An arginine stands on a loop of this target, just after a pair of prolines, offering a binder both a positive charge and a long, partly greasy stem. Nearby are an acidic loop and a helix with exposed hydrophobic side chains. The protein is an SDR family NAD(P)-dependent oxidoreductase from Rhodobacterales, possibly just one domain of it, and the binder is a nanobody. All structures and binding changes described here are computed, and none has been checked by measurement.

Target: MKVALTGGATGIGAEVAAKMKALGHHVTAFDVNEPDANVDTWIKIDLSDPASIAAAVEQAEGPFNALINNAGVPPREGLEELILKVNYFGLKTFLDAMLGKLSEGASIVNTASRAGAMWRENLNE

Starting nanobody: QVQLVESGGGLVQPGGRLRLSCAASGFTSNGIIMQWYRQSPGTERELVAAIYLPVGLTDYGDSVKGRFTISRDNAKTTVYLEMNSLKPEDTATYYCSAERNNRVYWGRGTQVTVSS

Folding the sequences together gives this model.
Amino acid sequence: MKVALTGGATGIGAEVAAKMKALGHHVTAFDVNEPDANVDTWIKIDLSDPASIAAAVEQAEGPFNALINNAGVPPREGLEELILKVNYFGLKTFLDAMLGKLSEGASIVNTASRAGAMWRENLNE
Amino acid sequence: QVQLVESGGGLVQPGGRLRLSCAASGFTSNGIIMQWYRQSPGTERELVAAIYLPVGLTDYGDSVKGRFTISRDNAKTTVYLEMNSLKPEDTATYYCSAERNNRVYWGRGTQVTVSS
Repeated sequence: MKVALTGGATGIGAEVAAKMKALGHHVTAFDVNEPDANVDTWIKIDLSDPASIAAAVEQAEGPFNALINNAGVPPREGLEELILKVNYFGLKTFLDAMLGKLSEGASIVNTASRAGAMWRENLNE
Repeated sequence: QVQLVESGGGLVQPGGRLRLSCAASGFTSNGIIMQWYRQSPGTERELVAAIYLPVGLTDYGDSVKGRFTISRDNAKTTVYLEMNSLKPEDTATYYCSAERNNRVYWGRGTQVTVSS
């Protein structure tokens, strides 16, 4: 299977990449930083920058069977509410741009940084 | 190289208005959070306002809410701070800053003085 994920360089995203590779999947990581391991293709992306998102998605070679979103701009003291809105906007922009790169019935998994929720969406839903 | 250049500071009477500008270069205008901070002698630097340039989402420090407005130009290369109903306690050096990829960049600052 071919898996697209955000945040494969560090933290939870790096753990997800490792798990996907252990299961024998192809991993394409979208991250501002190049991952050290467990990624077959790295595409540089700044999720706070809509032009960077568009450019990254254009480089992506689909179709992907799963899309896993783990990345966001880290919260900053004094700007917590704004950062949550920025992260939501970046996630939505990336998902919308990636829809044409997903296989029919692809799984979409989003982690909610600071929002405390995780959910899954199927493409044809 | 990122560069931030503030302008528009000056002396103004209480109740007056002032508009600060911050010209940013070395970024794309998209995907950047631009900020205004201020600092008076003997105080800690204080967030005044922030704007997410791509769509104009904003936030404000409590002490300036309803009086100050942050905005951007159409090209998203210049950020403004409209300051209304100025008070002596707004006297400070105002700094423009930009945040991208966990890095914060600072301008040199512009002085705003509200004479009592």

Numbering runs sequentially along each chain, not by an antibody scheme. Initially, the nanobody's Q35, Y37 and E99 gather around that arginine, the target's R76, while its CDR2 lies along the helix. Each round makes substitutions in the nanobody and compares the result with the reference, the best design so far.

Round 1: what do T28I in CDR1 and L57Y in CDR2 do together?

Prediction: The pair scores far above the starting design and becomes the reference. T28 only grazed the target's D49, and isoleucine makes no lasting contact. Position 57 rests against the target's K85 before and after. A tyrosine ring may cover the lysine's hydrocarbon stem better, but this round cannot divide the credit.

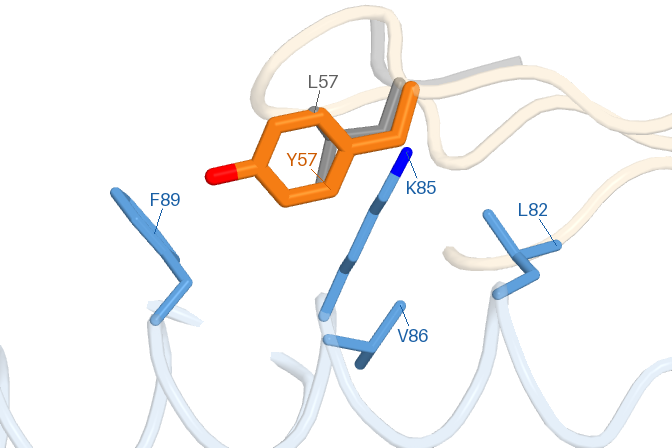
L57Y near the target's K85 and F89, with the old side chain gray, the new one orange and target residues blue. Dashes in these pictures mark polar contacts in a single prediction; the text goes by what most predictions agree on, which may be fewer bonds.

Round 2: how do Y52W and Y57F fare in CDR2?

Prediction: They are strongly deleterious. Y52 hydrogen-bonded to the backbone of the target's S48 and lay against S48, V86 and F89, while Y57 covered K85. With both hydroxyls gone and one ring enlarged, the model cannot place the nanobody reliably.

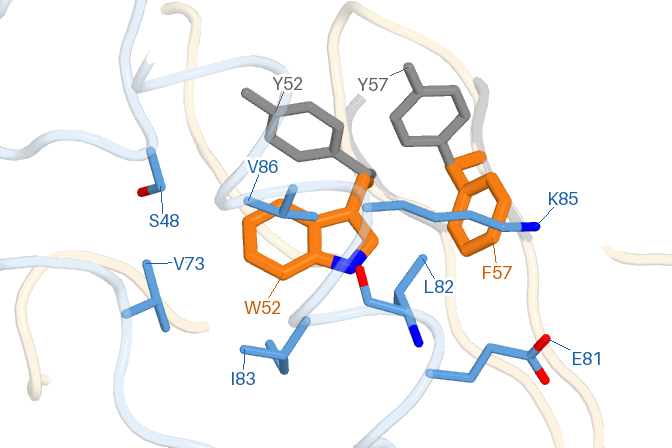
Y52W and Y57F overlaid on the earlier pose, near the target's S48, K85 and V86.

Round 3: what about two leucines, Q35L in CDR1 and Y52L?

Prediction: This variant scores far below the reference. Q35 only brushed the target's R76 and L79 in the reference, whereas Y52 was well engaged. Leucine cannot make its hydrogen bond to S48, a plausible cost, but no dependable pose emerges and either substitution could contribute.

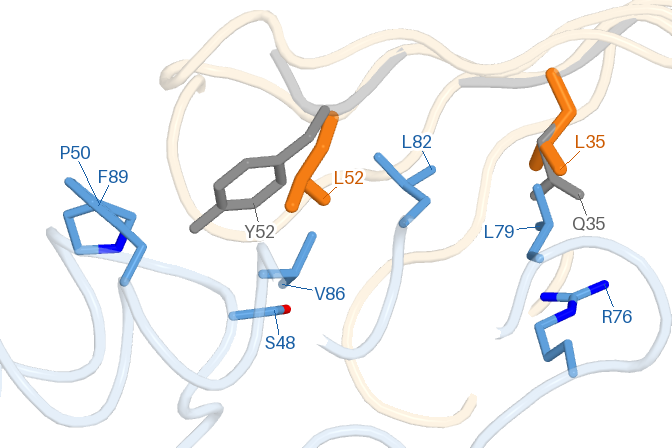
Q35L and Y52L overlaid on the earlier pose, near the target's S48, R76, L79 and V86.

Round 4: what happens with I33W in CDR1?

Prediction: The effect is severely deleterious. I33 made light contact with the target's L82 and I83, and with tryptophan the binding pose becomes uncertain. A light contact evidently need not mean there is room for a large ring.

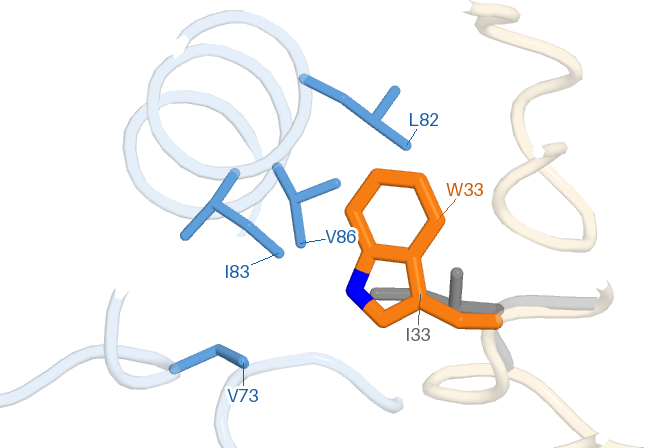
I33W overlaid on the earlier pose, among the target's V73, L82, I83 and V86.

Round 5: how does Y52W behave alone?

Prediction: It scores far below the reference, again without a trustworthy pose, so it could account for round 2 by itself. Tryptophan is still aromatic, but probably cannot match how tyrosine lies on the target's V86 and F89 while reaching the S48 backbone.

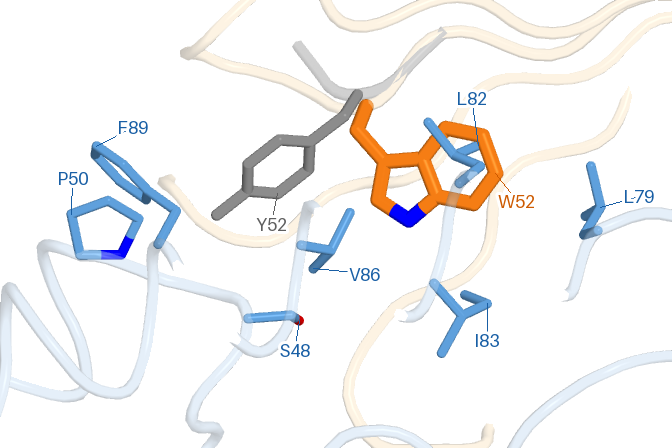
Y52W overlaid on the earlier pose, near the target's S48, V86 and F89.

Round 6: what follows from Y57L with E99Y in CDR3?

Prediction: The combination is strongly deleterious. The restored leucine still touches the target's K85. At position 99, a salt bridge to the target's R76 gives way to a ring lying against it. The cost could come from the lost charge pair, the lost tyrosine at 57, or both.

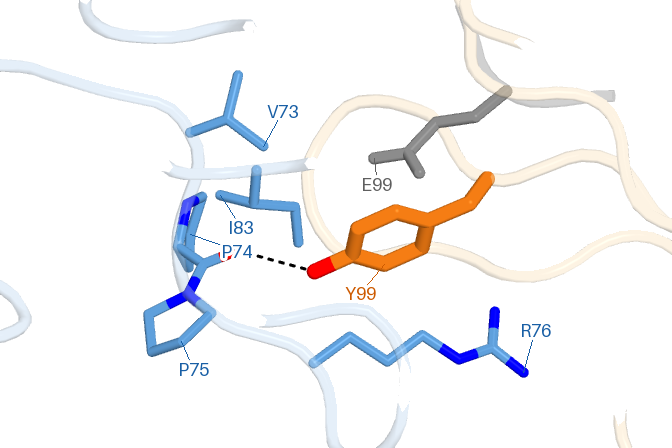
E99Y beside the target's P74, P75 and R76.

Round 7: how do the conservative substitutions Y52F and R100K compare?

Prediction: Together they score far below the reference. Phenylalanine lacks the hydroxyl with which Y52 reached the target's S48. Lysine keeps the charge that paired R100, in CDR3, with the target's D49, but is shorter. No convincing pose remains, and the two effects cannot be separated.

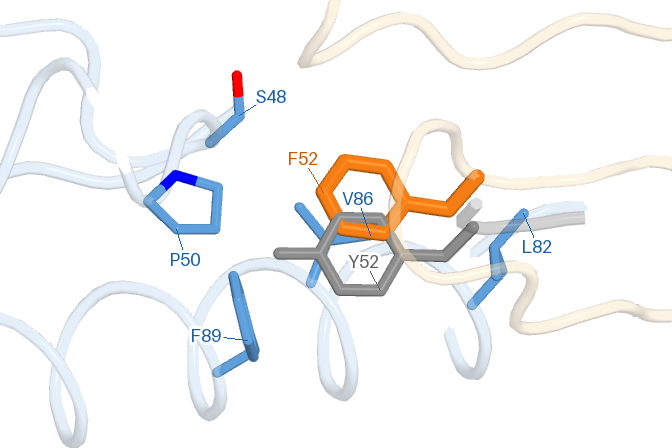
Y52F near the target's S48, V86 and F89.

Round 8: what does Y57T do?

Prediction: It is highly deleterious. Tyrosine lay against the target's K85, but threonine finds no stable contact and the nanobody shifts. Read with rounds 1 and 6, this suggests that position 57 benefits from a large ring that reaches across the helix.

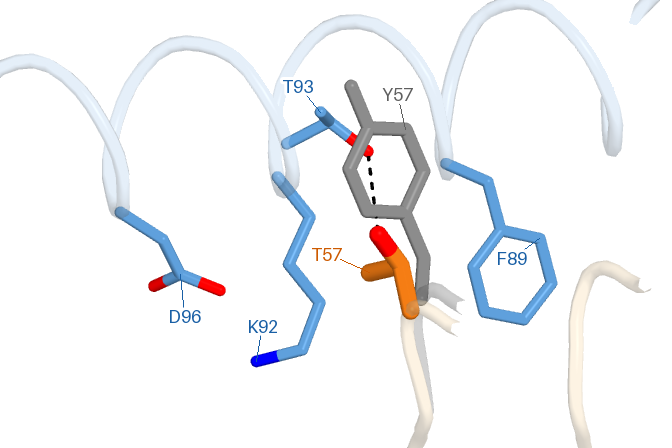
Y57T near the target's F89, K92, T93 and D96, with the old binder overlaid on the new pose.

Round 9: what comes of N101W in CDR3?

Prediction: N101W is beneficial and joins the reference. Asparagine contributed a backbone hydrogen bond to the target's D46. Tryptophan keeps it and also lies against the target's V32, K44, I45 and D46. The gain probably comes from covering more surface without giving up the existing bond.

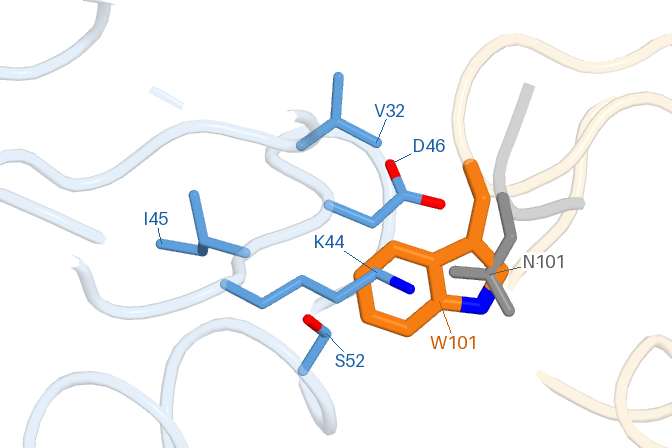
N101W beside the target's V32, K44, I45 and D46.

Round 10: how do two arginines, G31R in CDR1 and Y52R, fare?

Prediction: They score far below the reference, with no reliable placement. G31 had no persistent contact in this reference, while Y52 bridged the target's S48 and its helix. The acidic loop nearby might seem to invite arginine, but position 52 faces a largely hydrophobic patch and position 31 may lack room.

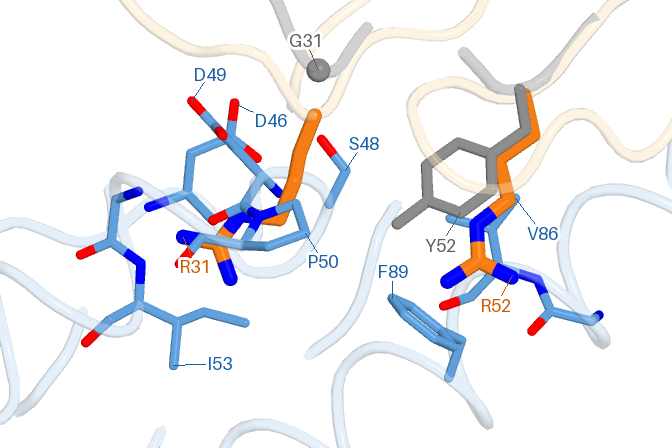
G31R and Y52R overlaid on the earlier pose, near the target's D46, S48, D49 and V86.

Round 11: what is the effect of G31A with E99Y?

Prediction: It is strongly deleterious. One substitution adds a methyl group to a glycine with no steady partner, and the other removes the salt bridge to the target's R76. The pose is too uncertain to show which matters.

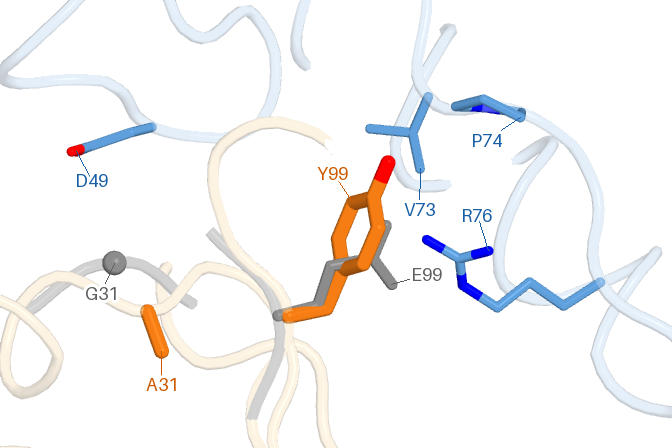
G31A and E99Y overlaid on the earlier pose, near the target's D49, P74 and R76.

Round 12: and G31A on its own?

Prediction: It also scores far below the reference and loses a credible pose, so round 11 says little against E99Y. The contacts do not explain this result. Glycine may allow a backbone shape or a close approach that even alanine prevents.

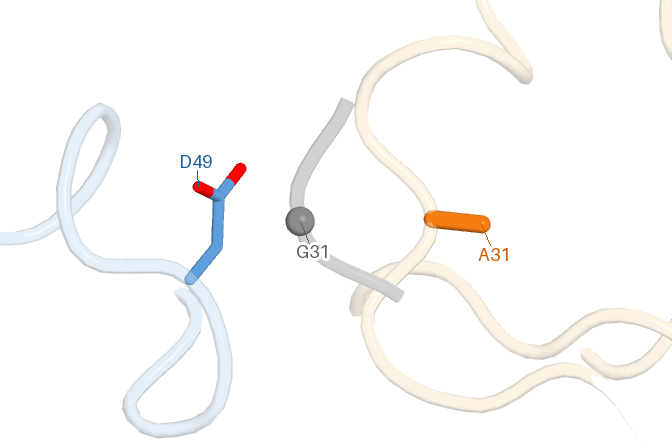
G31A overlaid on the earlier pose, near the target's D49.

Round 13: what happens when E99Y is paired with R100Y?

Prediction: The pair scores above the reference and replaces it, despite giving up the salt bridges to the target's R76 and D49. Y99 nestles against the target's V73, R76 and I83 and hydrogen-bonds to the P74 backbone. Y100 rests on the target's D46 and hydrogen-bonds to it.

The rest of the interface adjusts. The nanobody's S29 gains hydrogen bonds to D46 and D49, and its G31 backbone bonds to S48. Its A50, Y52 and W101 lose contact with the target's L79, F89 and V32, respectively. Tyrosine's mix of flat surface and hydrogen bonding may outweigh exposed charge pairs here. Neither substitution is tested alone, however, and E99Y belonged to losing variants with other partners.

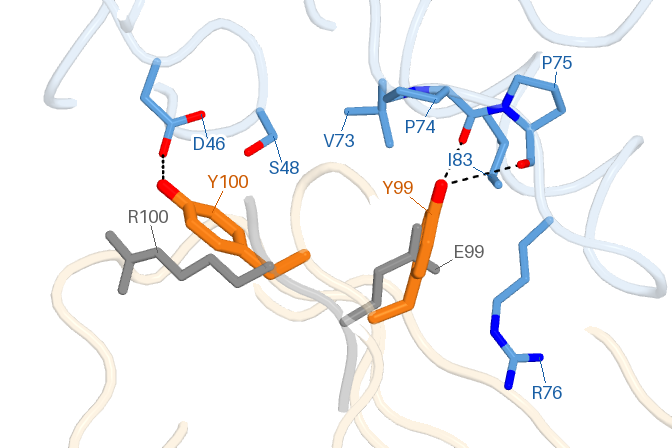
E99Y and R100Y near the target's D46, V73, P74, R76 and I83, with the old binder overlaid on the new pose.

Round 14: how does G31N fare in this setting?

Prediction: It is severely deleterious. The glycine backbone now hydrogen-bonds to the target's S48, and with asparagine the model finds no dependable arrangement. As with alanine and arginine, a side chain here probably crowds the interface or strains the loop.

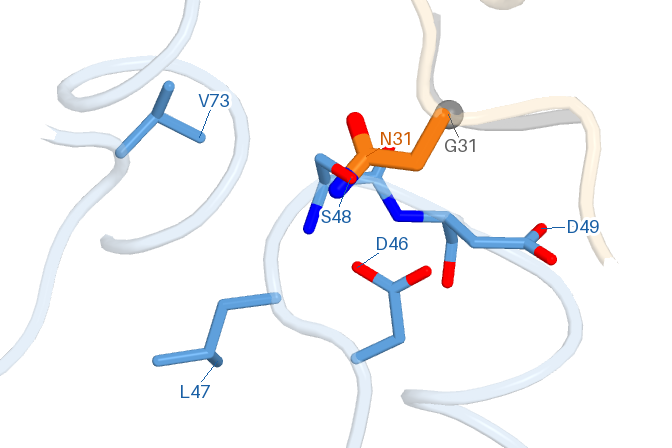
G31N overlaid on the earlier pose, near the target's D46, S48 and D49.

Round 15: what does T58A do in CDR2?

Prediction: It is about neutral, and the reference keeps its threonine. Both residues only skim the target's L82, so this side chain seems to contribute little.

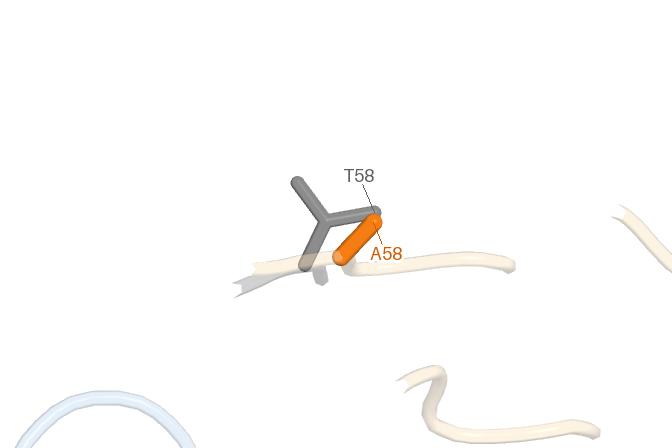
T58A, with no target residue close enough to be drawn.

Round 16: what about V55R in CDR2?

Prediction: V55R scores far below the reference. Valine sat against the target's F89, and with arginine there is no reliable pose. A long, charged side chain is probably a poor replacement for this compact hydrophobic contact.

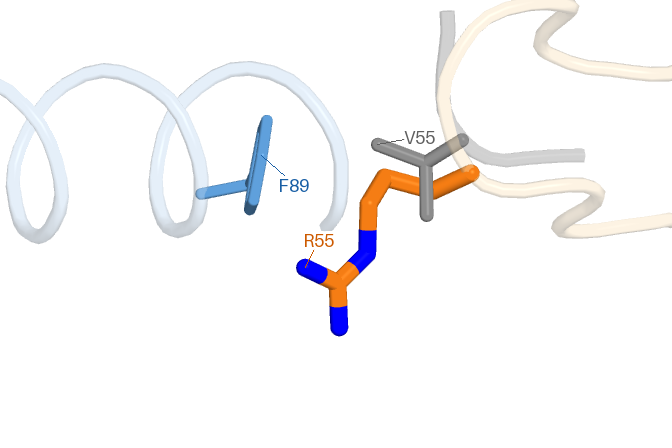
V55R beside the target's F89.

The best design is the one from round 13. It carries T28I, L57Y, E99Y, R100Y and N101W, and its predicted binding is far better than that of the start, with a confidently modelled interface.

Final nanobody: QVQLVESGGGLVQPGGRLRLSCAASGFISNGIIMQWYRQSPGTERELVAAIYLPVGYTDYGDSVKGRFTISRDNAKTTVYLEMNSLKPEDTATYYCSAYYWNRVYWGRGTQVTVSS

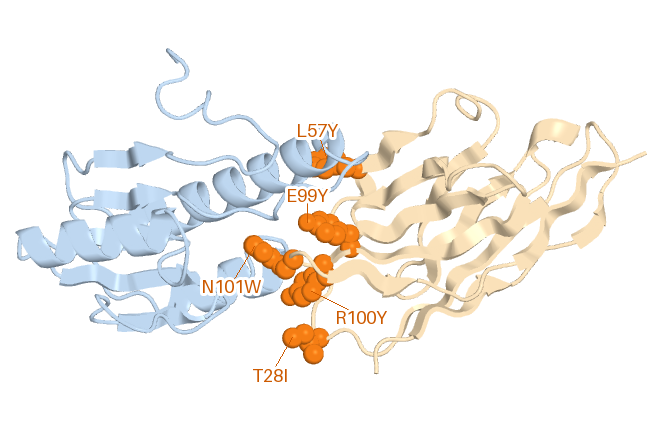
The final complex, with the target pale blue, the nanobody pale orange and the side chains that differ from the start as orange spheres.

What does this target want from a binder? Along its helix, the predictions favor tyrosine at nanobody position 52, touching V86 and bonding to the S48 backbone, and another at 57, across K85 and F89. They favor compact hydrophobic residues alongside: I33 against the target's I83 and V86, and V55 against its F89.

On the target's loops, they favor aromatic side chains that can also hydrogen-bond. The nanobody's Y99 lies beside R76, which its framework Y37 also binds, and Y100 sits on D46. W101 ends up against the target's L47, S48 and G72 to P74, bonding to D46 and S48. The nanobody's S29 and G31 supply further hydrogen bonds to the acidic loop.

The predictions argue against any of the tested replacements for G31 or Y52, a large ring at 33, arginine at 55 and a small residue at 57. The original salt bridges appear dispensable when positions 99 and 100 become tyrosine together.